Mutating an antibody Fv against Ragulator complex protein LAMTOR5

Target, LAMTOR5: MIRPLTLVCMLCVRMKNPSIVGVLCTDSQGLNLGCRGTLSDEHAGVISVLAQQAAKLTSDPTDIPMVCLESDNGNIMIQKRDGITVAVHKMAS

Starting Fv: VH: QVQLQESGPGLVKPSETLSLTCTVSGGSDDDYYDSWIRQPPGKGLEWIGYIDDDEYTNYNPSLRSRVTISVDTSKNQFSLKLSSVTAADTAVYYCARNTLSDDDGDEAEVIWGQGTMVTVSS VL: DIQMTQSPSSLSASVGDRVTITCQASQDIIKYLNWYQQKPGKAPKLLIYDASTLYTGVPSRFSGSGSGTDFTFTISSLQPEDIATYYCQQAIKKPLTFGLGTKVDIK

Backbone model:
Amino acid sequence: MIRPLTLVCMLCVRMKNPSIVGVLCTDSQGLNLGCRGTLSDEHAGVISVLAQQAAKLTSDPTDIPMVCLESDNGNIMIQKRDGITVAVHKMAS
Amino acid sequence: QVQLQESGPGLVKPSETLSLTCTVSGGSDDDYYDSWIRQPPGKGLEWIGYIDDDEYTNYNPSLRSRVTISVDTSKNQFSLKLSSVTAADTAVYYCARNTLSDDDGDEAEVIWGQGTMVTVSS
Amino acid sequence: DIQMTQSPSSLSASVGDRVTITCQASQDIIKYLNWYQQKPGKAPKLLIYDASTLYTGVPSRFSGSGSGTDFTFTISSLQPEDIATYYCQQAIKKPLTFGLGTKVDIK
Repeated sequence: MIRPLTLVCMLCVRMKNPSIVGVLCTDSQGLNLGCRGTLSDEHAGVISVLAQQAAKLTSDPTDIPMVCLESDNGNIMIQKRDGITVAVHKMAS
Repeated sequence: QVQLQESGPGLVKPSETLSLTCTVSGGSDDDYYDSWIRQPPGKGLEWIGYIDDDEYTNYNPSLRSRVTISVDTSKNQFSLKLSSVTAADTAVYYCARNTLSDDDGDEAEVIWGQGTMVTVSS
Repeated sequence: DIQMTQSPSSLSASVGDRVTITCQASQDIIKYLNWYQQKPGKAPKLLIYDASTLYTGVPSRFSGSGSGTDFTFTISSLQPEDIATYYCQQAIKKPLTFGLGTKVDIK
């Protein structure tokens, strides 16, 4: 997990993992805070909505759900954290 | 320990290109991004832009048309070029490295160079 | 661009006083605000990140609080070595922007 000391949103989440092909960060209103690769500005609203709806599946605010979208083009993992929603597109290794 | 040192000409003529290099010693395994920040004499700080270890760049929109940040990994250096300078570009220029922590709640490192004064004057 | 409005622009206080500096963002920046200390002729030093988290090696008399758009930086007991200019900086959205600074002196 990357800590956002200086802006996960500016660099998008990056790990030393060549399988990561897209990243996107949004605010609580679905505004694009930064993106890279396969995820772009047009995905910000949908990703934000998915994270917000997933949070409704739990009443515990400390229980932070992760949405995983599995497809033939790998996985898109979406999680809301500290008021920011982070999406990572990872290809199958 | 990671250390950063700016180098380059302290005097640049108007309309020419300001060119600075930051040399990084004592690197680490972690992902990072490298920034240029400037401060006109007696004034506040202005972010110019950054380049990460994948060489992706982001620039301050107010400077974007004039700025290029690049890296030379074989020399552990990254560089700033600012074209078409005027007296308004006179400032102390800092380079900085932020190391991106990848997990566990440990704090990222933030390292600044000592700064170099660049004066734009005929 | 997110404007950072810092107040006051300068202050003077006695050794041992509690010093408070405020910073207001023009947009919601959640908790992504940094505080820097800059002494004359030196590069800025990070003191606090994420609004309230103390950077490694920073004395505990420094603290920060706030979220959203309104943030506060506090020195609980001012020391002579704290003479400096203090800057807030939002870290949520490019371009990164700084406050204009607060110069702190000893009277």

The target site spans the loop I2 to T6, a largely hydrophobic helix from L7 to K16, and the nearby L31 to L33, R36 and D82 to I84. Numbering is sequential along each chain rather than by an antibody scheme. All structures and binding effects here come from computation, not experiment. Each candidate is compared with the template, the best design so far.

Q: The starting Fv has no reliable placement on the target, so its contacts are unknown. With heavy-chain D52E and L100V, is predicted binding stronger or weaker?

A: Stronger, and this becomes the template. Heavy-chain E52 rests against target C12 and forms a salt bridge with R36, while heavy-chain V100 meets target C9 and V13. Glutamate's longer reach may help, though the mutations are not separated here.

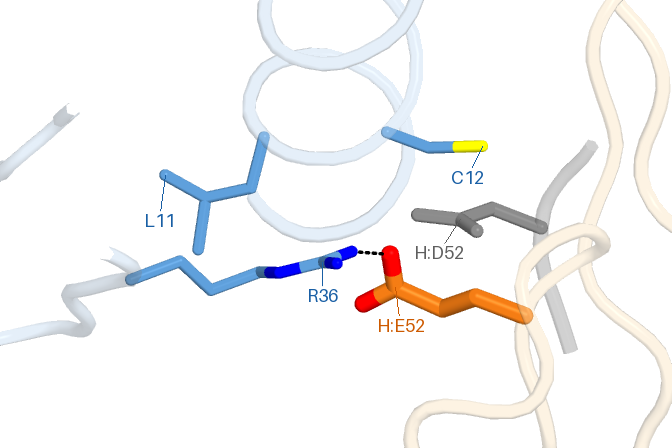
Heavy-chain D52E, with the old side chain gray, the new one orange, and target L11, C12 and R36 blue. These views use one predicted model apiece and draw its polar contacts as dashes; some don't hold up in repeat predictions, and the text doesn't count them.

Q: Heavy-chain Y33 lies against target V8 and C9, and heavy-chain D54 pairs with target R36. Suppose Y33R and D54Q are introduced: what happens?

A: Predicted binding weakens greatly, and no dependable complex emerges. Losing both an aromatic contact and a salt bridge is a plausible cause.

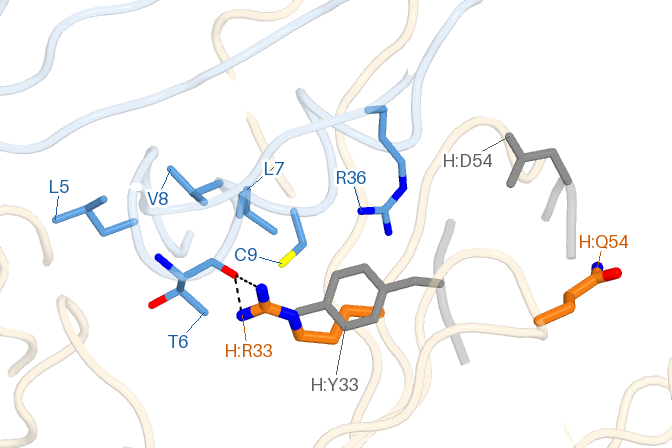
Heavy-chain Y33R and D54Q with target L5 to C9 and R36.

Q: Heavy-chain D53 and D106 form salt bridges with target K16 and R3, respectively, and light-chain I92 touches target L33. Can D53Q, D106M and I92Q together be regarded as beneficial?

A: No, they are predicted to be very detrimental. The Fv's placement becomes uncertain, perhaps because two charge pairs and a hydrophobic contact go at once.

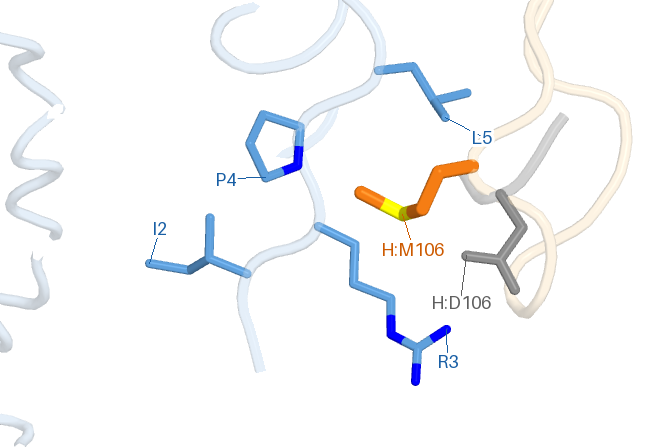
Heavy-chain D106M, overlaid on the template's pose, with target I2 to L5.

Q: Heavy-chain G105 and E107 make no lasting contact, and heavy-chain A108 grazes target L5. Are G105I, E107R and A108M likely to strengthen binding?

A: No, they probably weaken it. The model finds no convincing complex. The old contacts explain little, though bulkier residues might reshape this loop, CDR-H3.

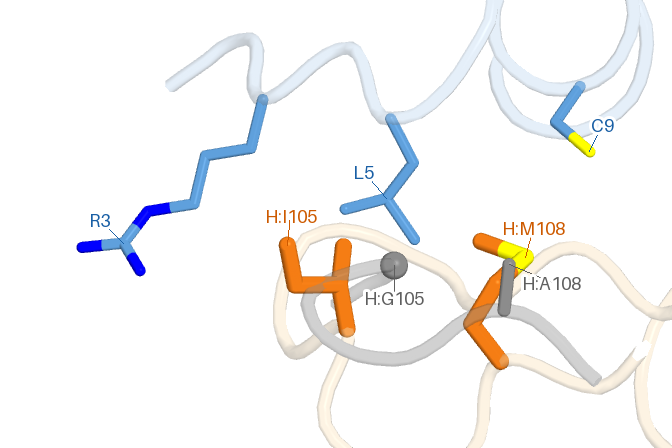
Heavy-chain A108M and G105I, overlaid on the template's pose, with target R3, L5 and C9.

Q: Light-chain Y32 touches target I84, light-chain D50 brushes target L5, and light-chain K94 has no steady partner. Do Y32W, D50W and K94L make predicted binding stronger or weaker?

A: Stronger, and all three are carried forward. W32 covers target P4, T6, L7 and M10; W50 lies against target R3 and D82; L94 reaches target V8. Light-chain N34 gains a hydrogen bond to the target's L5 backbone, while light-chain K31 loses its salt bridge and packing with target D82. Broader nonpolar burial probably outweighs that loss.

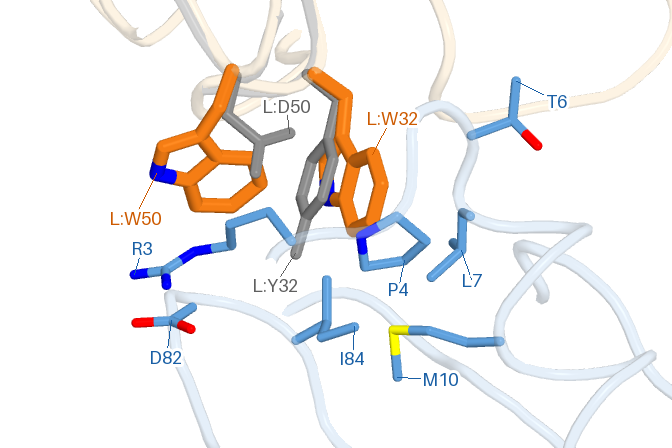
Light-chain Y32W and D50W with target R3, P4, T6, L7, M10, D82 and I84.

Q: Heavy-chain N58 has no stable contact, and heavy-chain E107 skims target I2. What would N58D and E107P do to binding?

A: It would likely improve, and both join the template. The contacts stay the same and do not explain the gain. Proline may stiffen CDR-H3, or aspartate may suit the site's positive charges.

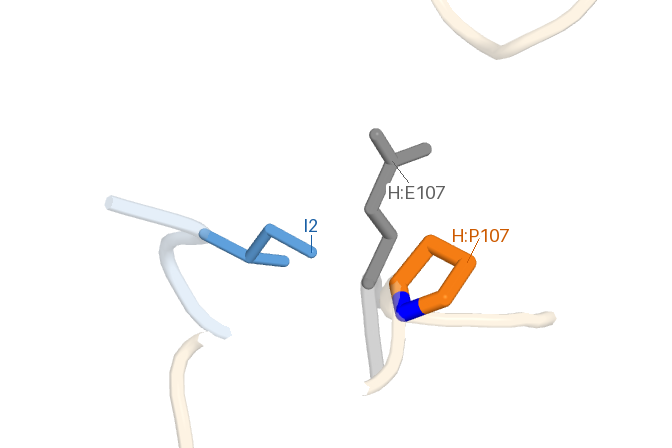
Heavy-chain E107P with target I2.

Q: Light-chain I30 sits against target G83. Does I30F count as beneficial?

A: No, computed binding is far weaker. F30 touches both G83 and I84 on the target, so lost contact is not the explanation. The rigid ring may fit poorly beside this turn.

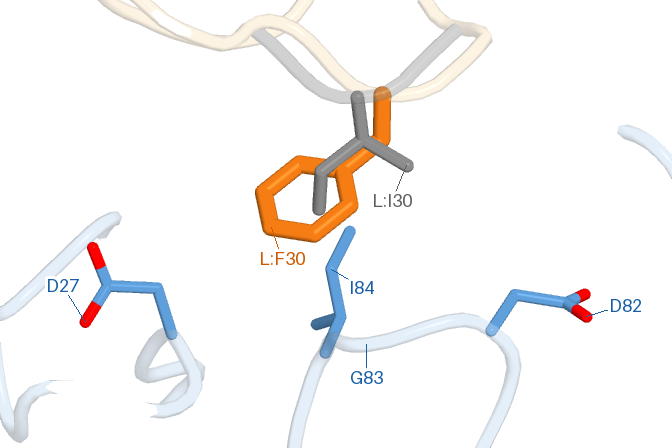
Light-chain I30F with target D27, D82, G83 and I84.

Q: Heavy-chain Y56 leans on target R36, and light-chain W32 covers target P4, T6, L7 and M10. Are Y56Q and W32L likely to tighten binding?

A: No, they are expected to weaken it. Q56 only grazes target R36, and L32 touches just target I84, while light-chain I30 and W50 pick up different neighbours. Both mutations remove broad aromatic surfaces, which probably accounts for the decline.

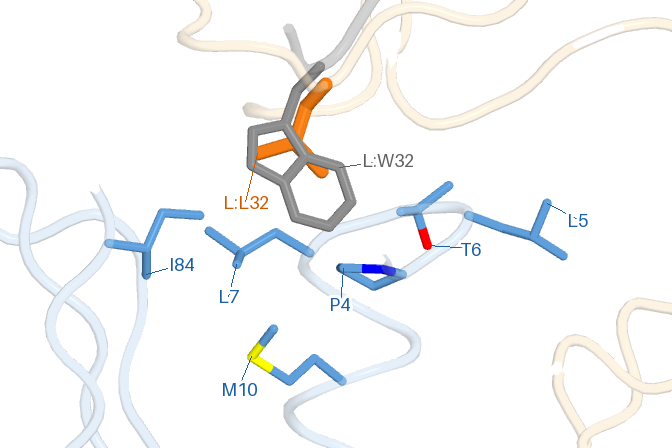
Light-chain W32L with target P4 to L7, M10 and I84.

Q: Heavy-chain Y56 contacts target R36, and light-chain N34 hydrogen-bonds to the target's L5 backbone. With Y56W and N34W, is modelled binding stronger or weaker?

A: Much weaker. Both interactions survive, and W34 adds packing against target L5. Heavy-chain Y50 gains a hydrogen bond to target R36, but heavy-chain E52 loses a salt bridge to target K16. The larger rings may strain the fit.

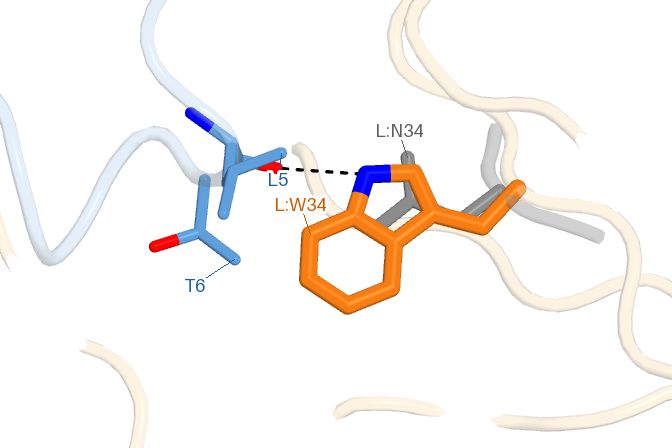
Light-chain N34W with target L5 and T6.

Q: Heavy-chain Y33 hydrogen-bonds to target T6 and touches V8 and C9. Heavy-chain V110 meets target L5, and light-chain W50 meets target R3 and D82. Suppose Y33D, V110L and W50D are made: what follows?

A: Predicted binding falls sharply, and the Fv shifts. D33 keeps the hydrogen bond and pairs with target R3, and L110 still meets target L5, but D50 merely brushes target I2. Heavy-chain E52 loses target C12 and K16. New charge pairs apparently cannot replace the aromatic packing.

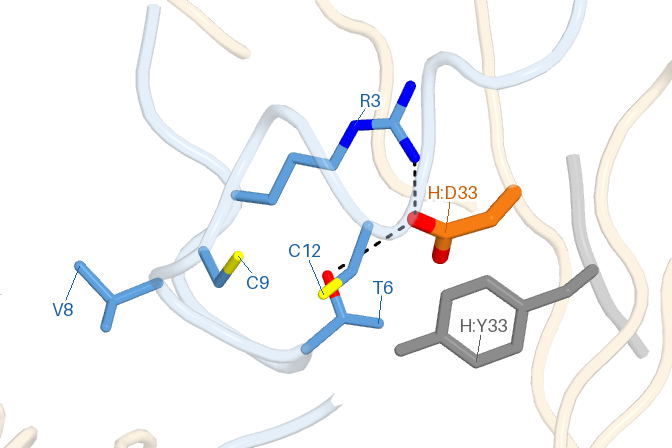
Heavy-chain Y33D with target R3, T6, V8, C9 and C12.

Q: Heavy-chain D31 and D104 touch target K16 and M1, respectively, and light-chain I30 touches target G83. Can D31S, D104S and I30L be considered helpful?

A: No, the prediction is unfavourable. The serines only skim target K16 and I2, although L30 reaches target G83 and I84. Heavy-chain A108 loses its packing against target L5, as does light-chain W50 against target D82. Several small losses may add up.

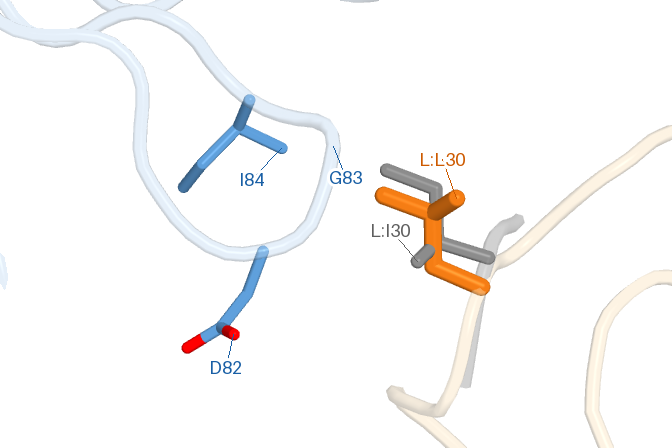
Light-chain I30L with target D82, G83 and I84.

Q: Heavy-chain Y56 rests on target R36. Is Y56L alone likely to strengthen binding?

A: No, it probably weakens it. Leucine still touches target R36, but tyrosine's flat ring may suit arginine better through a cation–π interaction.

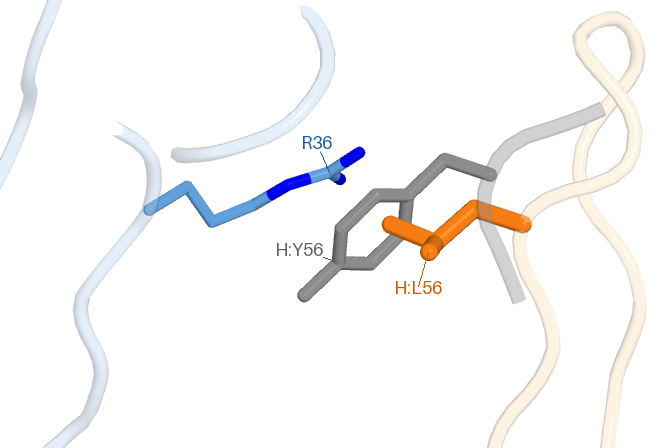
Heavy-chain Y56L with target R36.

Q: Heavy-chain D54 now only grazes target K16 and R36. Does D54M leave predicted binding stronger or weaker?

A: Weaker. M54 finds no lasting partner, and heavy-chain E52 loses its salt bridge to target K16. An acid near these basic residues seems useful even with little direct contact.

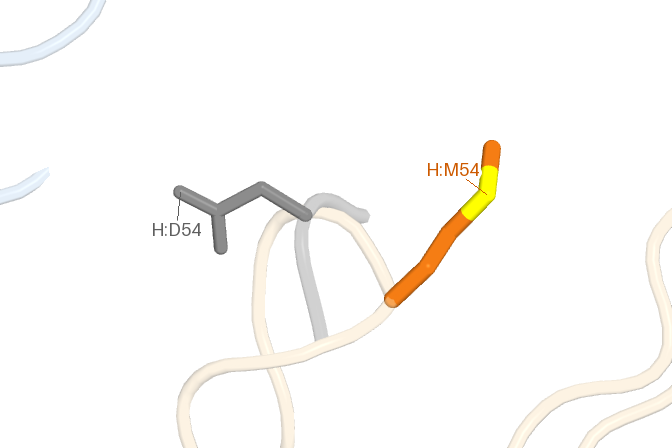
Heavy-chain D54M, with the template overlaid on the candidate's pose and no target residue close enough to draw.

Q: Heavy-chain V100 contacts target C9 and V13. What would happen to binding with V100L, which restores the starting residue?

A: It would likely improve, and the mutation is kept. Leucine holds both contacts and adds target C12 and K16, while light-chain W32 gains target I84. The longer side chain appears to cover the helix better, suggesting that heavy-chain D52E drives the first candidate's gain.

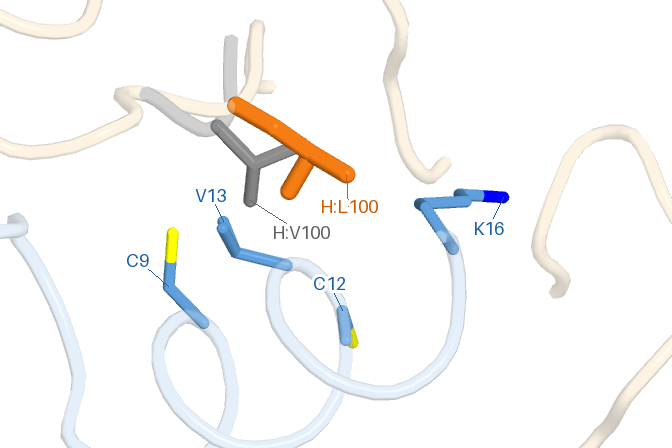
Heavy-chain V100L with target C9, C12, V13 and K16.

Q: Heavy-chain Y56 lies against target R36, while heavy-chain D102 has no regular partner. Are Y56K and D102T likely to improve binding?

A: No, they probably weaken it greatly. No trustworthy complex forms in the model. Lysine may repel target R36, though D102T could also contribute.

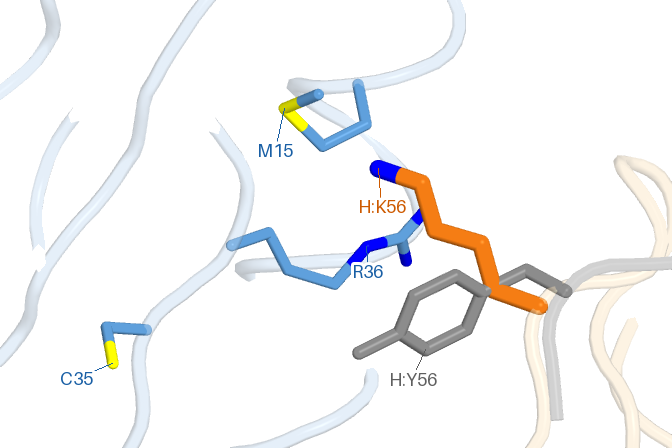
Heavy-chain Y56K, overlaid on the template's pose, with target M15, C35 and R36.

The best design is the heavy-chain V100L candidate: VH: QVQLQESGPGLVKPSETLSLTCTVSGGSDDDYYDSWIRQPPGKGLEWIGYIEDDEYTDYNPSLRSRVTISVDTSKNQFSLKLSSVTAADTAVYYCARNTLSDDDGDPAEVIWGQGTMVTVSS VL: DIQMTQSPSSLSASVGDRVTITCQASQDIIKWLNWYQQKPGKAPKLLIYWASTLYTGVPSRFSGSGSGTDFTFTISSLQPEDIATYYCQQAIKLPLTFGLGTKVDIK

It differs from the start by heavy-chain D52E, N58D and E107P and light-chain Y32W, D50W and K94L. Its interface is confidently modelled, and its predicted binding is far better.

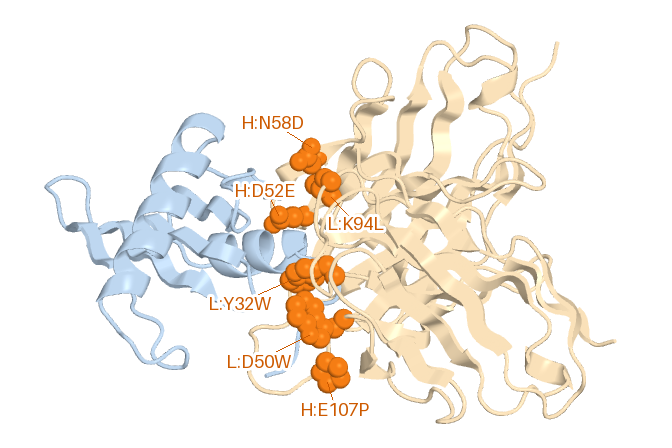
The final complex, with the target pale blue, the Fv pale orange and side chains that differ from the start as orange spheres.

The predictions favor nonpolar and aromatic cover for the target helix, from heavy-chain Y33, Y50 and L100 and light-chain W32 and L94, with light-chain W50 over target R3 and D82. Target L5 sits among heavy-chain A108 and V110 and light-chain L46 and Y49, while light-chain N34 and A91 hydrogen-bond to the target backbone. Near target K16 and R36, they favor acids at heavy-chain 52 to 54 and tyrosine at 56. They disfavor removing those acids or the interface rings, and extra bulk at light-chain 30 or, less certainly, 34, even when it adds contacts.